# An antibody Fv against a Nocardiaceae phosphopantetheine attachment site protein

The binder covered a largely helical surface of the target, where exposed valine and leucine side chains lay among serines and acidic residues. The target was a phosphopantetheine attachment site family protein from Nocardiaceae, possibly a single domain of it, and the binder was an antibody Fv. All structures and outcomes described here were computed, and none was measured experimentally.

Target sequence: MPITDWLTERVACYLDVPARDIDPTTPLAEIGIDSVSALSLCGEVEERWRIPADATLVFDYPTIAEIAGYLAGELAPQAAAS

Starting Fv: VH: QVQLQESGPGLVKPSETLSLTCTVSGFSITNAHWHWVRQAPGKGLEWLGVITNVEVTNYNTPFTSRLTISVDTSKNQFSLKLSSVTAADTAVYYCARSRGGVIDHWGQGTLVTVSS VL: EIVLTQSPDFQSVTPKEKVTITCRASQSVSKNLHWYQQKPDQSPKLLIKHATTLASGIPSRFSGSGSGTDFTLTINSLEAEDAATYYCQQEFSLPLTFGQGTKLEIK

Backbone model:
């Protein structure tokens, strides 16, 4: 499942709305994501992709699109020597 | 439909550990977030902490060194342990569920008295 | 930590009167502010979620308004069964916090 689609499904679950109603470019706080849901999302990200994630993830990357872009960069197969 | 029920000893000696269990029925514990809230006699509500649907915890600042919240998915239960109790920890303890950013169900509460 | 201050602490009211309870947050909580009713010797019950949305099964005489820092719970035409303590609670920031409570008594 693409990262954006997975994040959208999780956010839709937290908000109890259809995933199609979620705009991945709208800040999560504006969509209605509360502090406990944000905590849970970071925990799910870390468990699913094995990338360290804490509550600062949502502050640094406040939209689904931005989180997806960050995760895609961390997962890039270049396993960057950089 | 969903029901939460606290259980555990009603009397705990000072310096010992307060231990409570919340049994959840009619709803899978893996699909929501689970809270402990307490209320000292005649006082207001005090949030203690949460364990999320993926077992991430967060504890209110005064309790970070003494509080543990954990889940047992096989029994559909979550629990509270509060160490080194004093008389100030005497309260009614509630378990609660949150979904969609709101606590929407509460247990009936259980009184725990800390006394010699 | 976000402090919620309710007003008044206590109010004695006559049935059928309109009651207004306020909750002021020390910083913006957006609309992540909820209201609970607690009757004597009972657990809290959700009344209003997200500042304005009536919870399932709650009578329409209850309403909520506000956003940001200033919130109001209104009971139009108070009934005897509404004698209780009312709490606001925010879920915008951890730790979650409650107001100190407003106790309503019926004369």
């Amino acid at each position: 499942m693409p990262i954006t689609d997975w994040l959208t499904e999780r956010v839709a679950c937290y908000l109890d709305v259809p995933a199609r109603d979620i705009d991945p470019t709208t800040p999560l706080a504006e969509i209605g994501i509360d502090s406990v849901s944000a905590l849970s999302l970071c925990g799910e990200v870390e468990e699913r992709w094995r990338i360290p994630a804490d509550a600062t993830l949502v502050f640094d990357y406040p939209t689904i699109a931005e989180i997806a872009g960050y995760l895609a960069g961390e997962l890039a197969p270049q396993a960057a020597a950089s | 439909q969903v029901q939460l029920q606290e259980s555990g000893p009603g009397l705990v000696k000072p310096s010992e550990t307060l231990s409570l269990t919340c049994t959840v029925s009619g709803f899978s514990i893996t699909n929501a977030h689970w809270h402990w809230v307490r209320q000292a006699p005649g006082k207001g509500l005090e949030w203690l902490g949460v364990i999320t649907n993926v077992e991430v915890t967060n504890y209110n600042t005064p309790f970070t060194s003494r509080l543990t919240i954990s889940v047992d998915t096989s029994k559909n239960q979550f629990s509270l342990k509060l160490s080194s109790v004093t008389a100030a920890d005497t309260a009614v303890y509630y378990c609660a569920r949150s979904r969609g950013g709101v606590i929407d169900h509460w247990g009936q509460g259980t009184l725990v008295t800390v006394s010699s | 930590e976000i402090v919620l201050t309710q007003s008044p602490d206590f109010q004695s009211v006559t049935p059928k009167e309109k009651v207004t309870i306020t909750c002021r947050a020390s910083q913006s909580v957006s609309k992540n502010l909820h209201w609970y009713q607690q009757k004597p010797d009972q657990s809290p019950k959700l009344l209003i979620k997200h500042a304005t949305t009536l919870a399932s099964g709650i009578p329409s005489r209850f309403s909520g308004s506000g956003s940001g820092t200033d919130f109001t719970l209104t009971i139009n035409s108070l009934e005897a069964e509404d004698a209780a303590t009312y709490y606001c609670q925010q879920e915008f920031s951890l730790p979650l916090t409650f107001g100190q409570g407003t106790k309503l008594e019926i004369k």

Residues were numbered sequentially along each chain, without an antibody numbering scheme. Binder residues are marked heavy or light. Each mutant was made from, and compared with, the best design up to that point, called the reference.

## Heavy CDR3 beside target Asp34

Heavy G101V was strongly disfavored by the calculation. Heavy Gly101 had only grazed target Asp34, yet with valine the Fv could no longer be placed reliably on the target. There may have been too little room for a branched side chain.

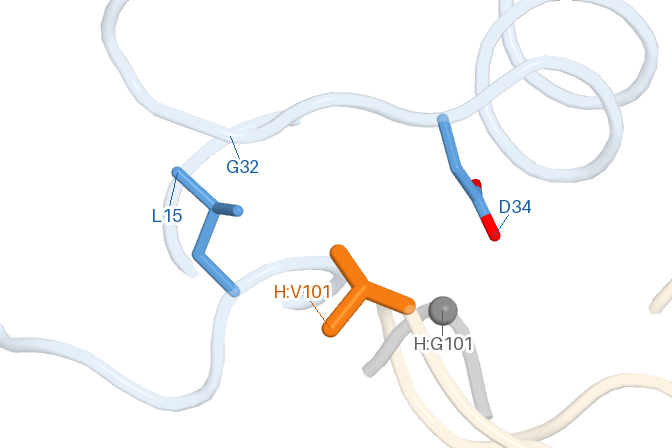
Heavy G101V is shown near target Leu15, Gly32 and Asp34, with the old side chain in gray, the new one in orange and target residues in blue. Throughout, dashed lines are the polar contacts of just the one model drawn; the description keeps to bonds found in a majority of the models.

The calculation also disfavored heavy G100P. The glycine had lightly touched target Tyr14 and Asp34, whereas the mutant had no dependable binding geometry. Proline restricts the backbone and removes its amide hydrogen, either of which could have disturbed the loop.

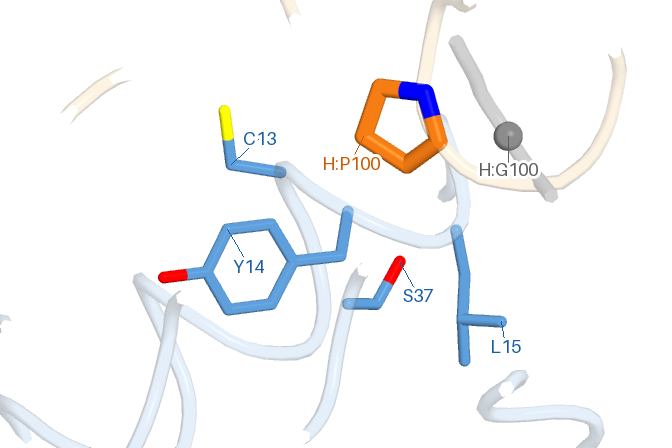
Heavy G100P is overlaid on the reference pose beside target Cys13, Tyr14, Leu15 and Ser37.

## The light chain over target Ala29 to Val36

Light N32T/L96T was disfavored. In CDR1, light Asn32 had brushed target Ile33 and Asp34, and threonine kept only the faint contact with Asp34. In CDR3, light Leu96 had rested against target Val36, but the smaller, more polar threonine made no stable contact. Heavy Val50 now met that valine. Losing the leucine's nonpolar cover was a plausible cost, although the two replacements were not tested separately.

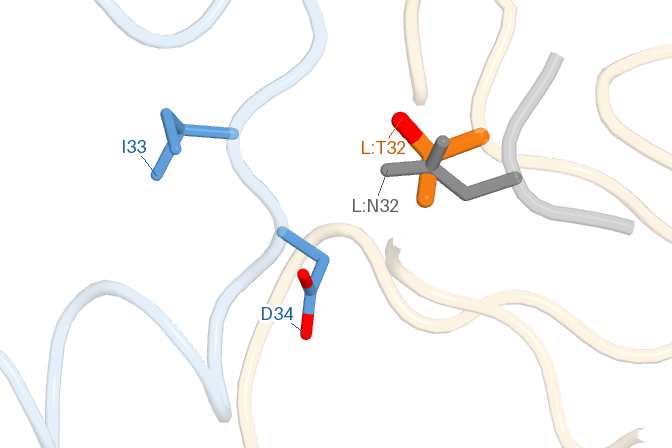
Light N32T is shown with target Ile33 and Asp34.

Light F92W was neither favored nor disfavored, and was not kept. The phenylalanine had skimmed target Ser35, while the larger tryptophan lay against target Ala29. Elsewhere, heavy Val54 lost contact with target Gly43, so gain and loss may have offset each other.

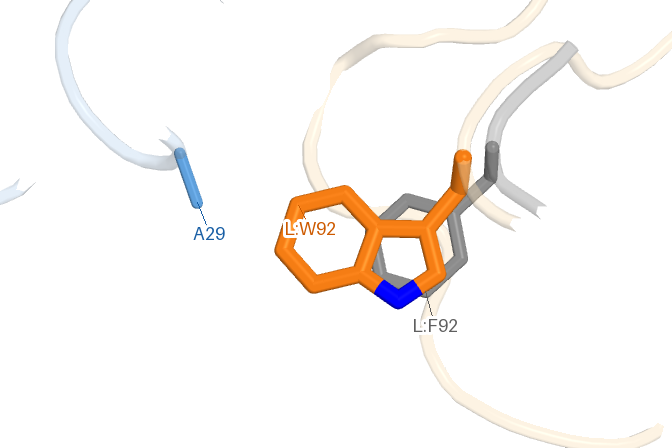
Light F92W is shown beside target Ala29.

Light E91M was favored by the calculation and became the reference. The glutamate had placed its negative charge close to that of target Asp34. Methionine preserved the packing against target Asp34 and Val36 and both backbone hydrogen bonds to target Ser35, which suggested that relief of charge repulsion was the benefit. Heavy Val50 also gained contact with target Val36, and light Phe92 with target Ala29, while heavy Val54 lost target Gly43.

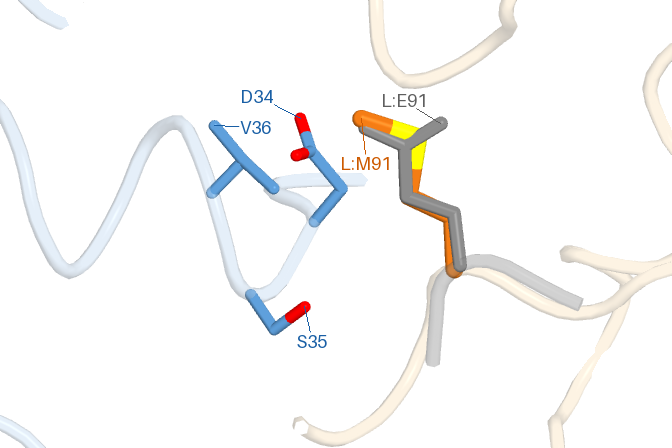
Light E91M is shown with target Asp34, Ser35 and Val36.

## Heavy CDR2 along the target helix

Heavy V54D was strongly disfavored. The valine had lain against target Ser40 and Glu44, and with aspartate no reliable complex was obtained. A carboxylate here would replace nonpolar packing and probably repel target Glu44.

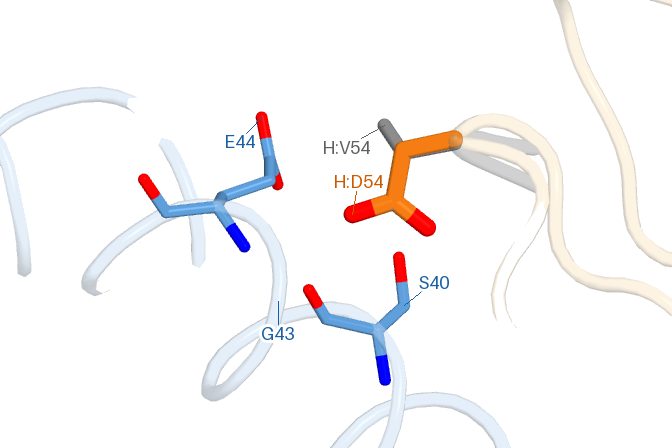
Heavy V54D is overlaid on the reference pose near target Ser40, Gly43 and Glu44.

The calculation strongly disfavored heavy T52H/light L96V as well. Heavy Thr52 had contacted target Leu39 and Ser40, and light Leu96 had covered target Val36, but the mutant's placement was uncertain. Histidine may have crowded the helix, or valine may have been too short to reach it; the pair did not distinguish these possibilities.

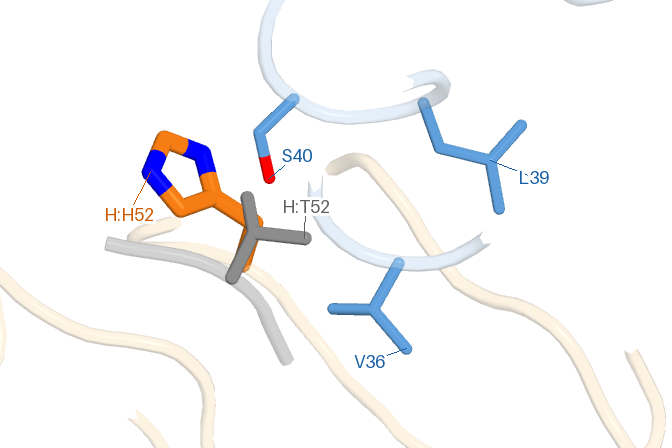
Heavy T52H is shown with target Val36, Leu39 and Ser40.

## Both chains around target Asp34 to Ser40

Light S93M made essentially no difference to the calculation and was not retained. Serine and methionine alike made only a glancing contact with target Ser35, so the longer side chain added no packing. Heavy Val50 lost its contact with target Val36 at no evident cost.

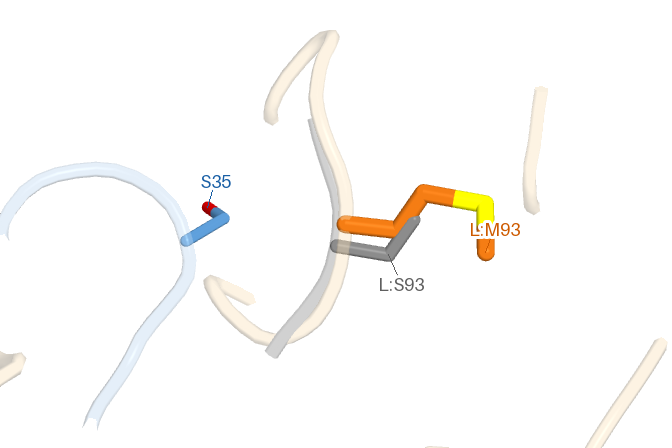
Light S93M is shown beside target Ser35.

Light M91P was disfavored by a wide margin. Proline kept the contact with target Asp34 and both backbone hydrogen bonds to target Ser35, but no longer reached target Val36. Glutamate and methionine had both reached it, so the position appeared to need length as well as neutrality. The proline ring may also have strained the loop.

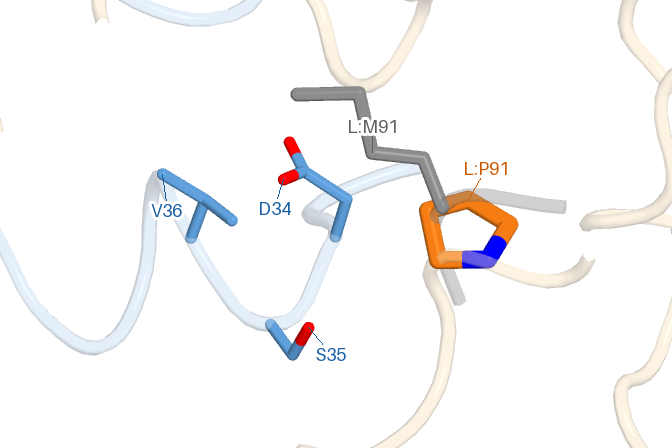
Light M91P is shown with target Asp34, Ser35 and Val36.

Heavy H33D/V56L was strongly disfavored. In heavy CDR1, aspartate maintained the histidine's contact with target Val36 and added a hydrogen bond to target Ser40. In heavy CDR2, leucine met target Leu39 as valine had. These contacts did not explain the result. Burying a carboxylate against an acidic target could have been costly, but neither replacement was examined alone.

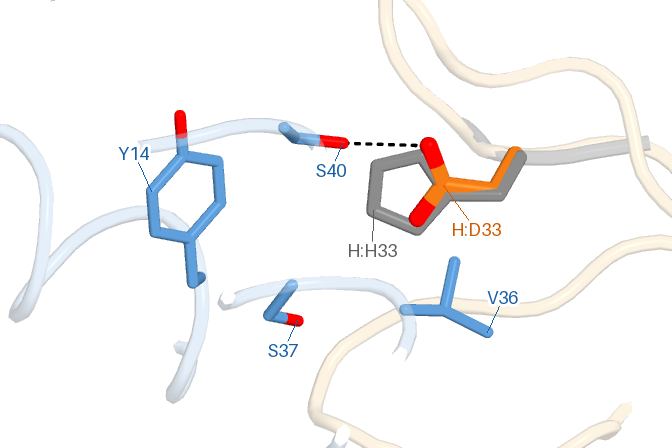
Heavy H33D is shown among target Tyr14, Val36, Ser37 and Ser40.

The calculation disfavored heavy G101S. In the reference, the glycine backbone formed a hydrogen bond to target Asp34. Serine bonded to and packed against Asp34 and also bonded to the backbone of target Gly32, but light Leu96 lost its hold on target Val36. Together with the valine mutant, this suggested that even a small side chain here disturbed the fit, outweighing any added polar contact.

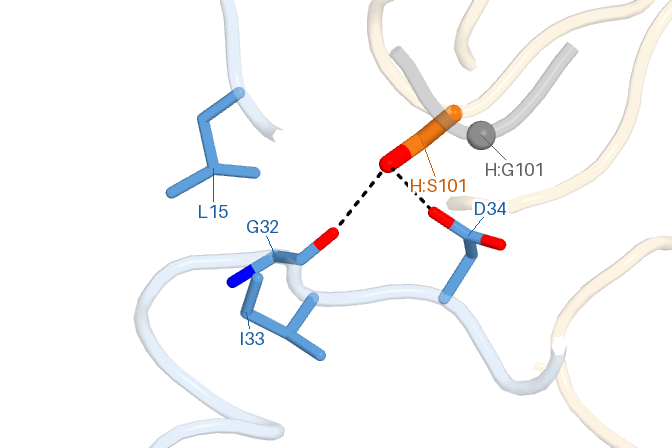
Heavy G101S is shown with target Leu15, Gly32, Ile33 and Asp34.

## The margins of the interface

Heavy V54I/light N32L was favored and was carried forward as the reference. Heavy Ile54 kept the valine's contacts with target Ser40 and Glu44 and also reached Gly43, where the lack of a side chain leaves room on the helix. Light Leu32 settled against target Asp34, which asparagine had only brushed. In addition, heavy Arg99 formed a salt bridge with target Asp16, and light Leu94 met target Leu39. Fuller nonpolar packing probably helped, although neither replacement could be credited individually.

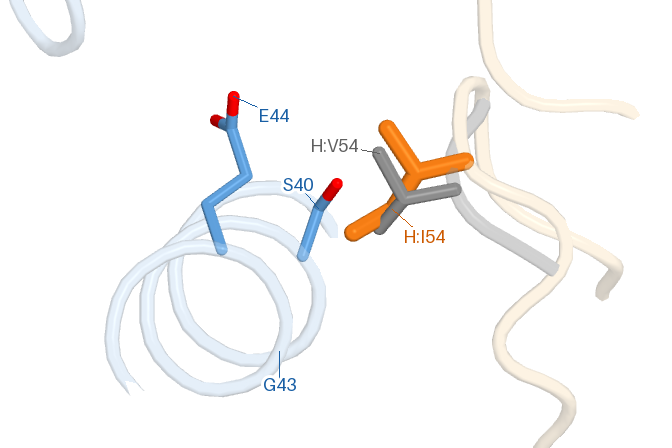
Heavy V54I is shown with target Ser40, Gly43 and Glu44.

The calculation favored heavy V102A, which became the reference in turn. Neither valine nor alanine at this CDR3 position contacted the target consistently. Light Lys31 gained a hydrogen bond to the backbone of target Glu30, while target Asp34 lost its hydrogen bond with heavy Gly101 and its packing with light Leu32. The effect was presumably indirect, perhaps a small change in how the Fv sat on the target.

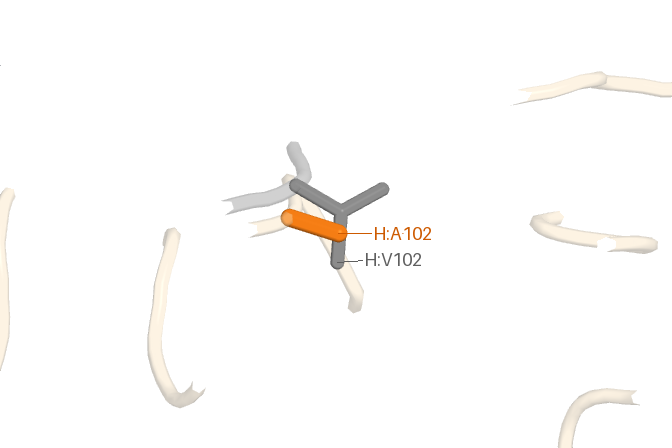
Heavy V102A is shown with no target residue close enough to be drawn.

## Side chains facing target Ser35 and Val36

The calculation was indifferent to light S93T, and the reference was unchanged. Threonine, like serine and methionine, only skimmed target Ser35, consistent with a side chain that contributed little to the interface.

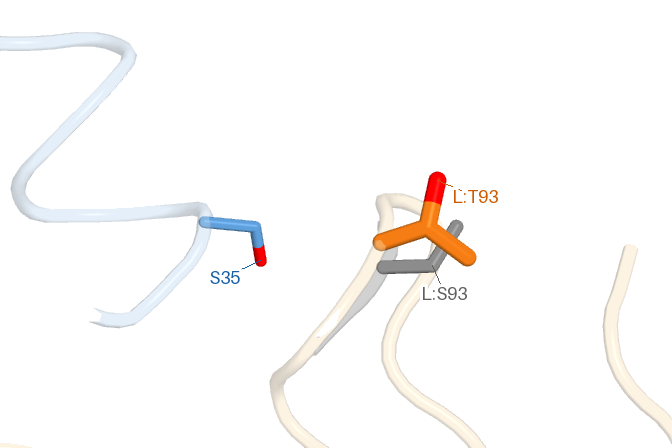
Light S93T is shown beside target Ser35.

Heavy V50W was strongly disfavored. Heavy Val50 had sat directly against target Val36, and the tryptophan mutant yielded no trustworthy arrangement of the complex. The indole was probably too large for a space already enclosed by both chains.

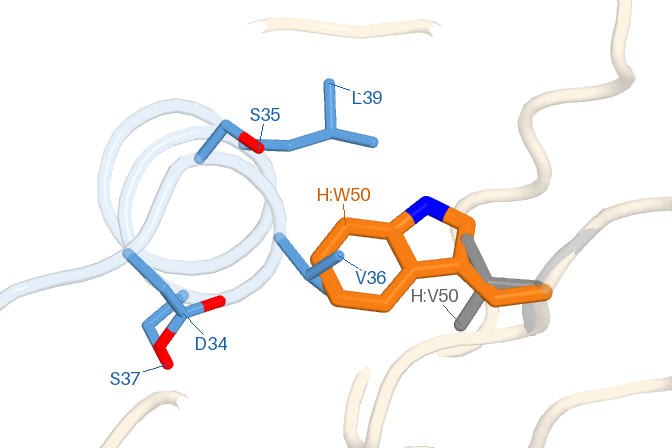
Heavy V50W is overlaid on the reference pose with target Asp34, Ser35, Val36, Ser37 and Leu39.

## The interface as a whole

The best design carried heavy V54I/V102A and light N32L/E91M. It was strongly favored over the starting Fv, and its interface was predicted with confidence.

Final Fv: VH: QVQLQESGPGLVKPSETLSLTCTVSGFSITNAHWHWVRQAPGKGLEWLGVITNIEVTNYNTPFTSRLTISVDTSKNQFSLKLSSVTAADTAVYYCARSRGGAIDHWGQGTLVTVSS VL: EIVLTQSPDFQSVTPKEKVTITCRASQSVSKLLHWYQQKPDQSPKLLIKHATTLASGIPSRFSGSGSGTDFTLTINSLEAEDAATYYCQQMFSLPLTFGQGTKLEIK

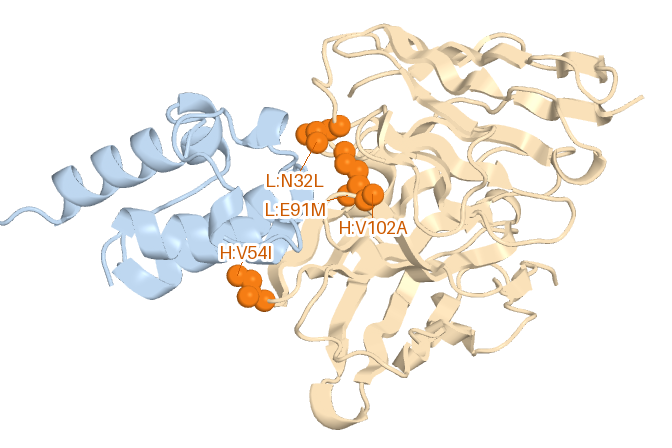
The final complex is shown with the target in pale blue, the binder in pale orange and the side chains that differ from the start as orange spheres.

The predictions favored a binder that enclosed target Val36 with moderately sized side chains: heavy Val50, light Leu96 and heavy His33, which also contacted target Tyr14 and hydrogen-bonded to target Ser37. Light position 91 was best served by a long, uncharged residue, with methionine lying against target Asp34 while its backbone bonded to target Ser35. Along the helix, heavy Thr52 and Asn53 supplied compact polar partners for target Ser40, and aliphatic heavy Val56 and Ile54 covered target Leu39, Gly43 and Glu44.

At the edges, the favored design placed nonpolar light Leu32 against target Ala29, Gly32 and Ile33, and set basic residues beside acidic ones: heavy Arg99 at target Asp16 and light Lys31 at target Glu30. In heavy CDR3, the predictions preferred glycine at positions 100 and 101, the former bonding to the backbone of target Tyr14, and alanine over valine at 102. Light positions 92 and 93 tolerated the replacements tried. The calculation weighed against carboxylates near target Asp34 or Glu44, bulk or rigidity in the closely fitted loops, and mutants with shortened side chains that no longer reached target Val36.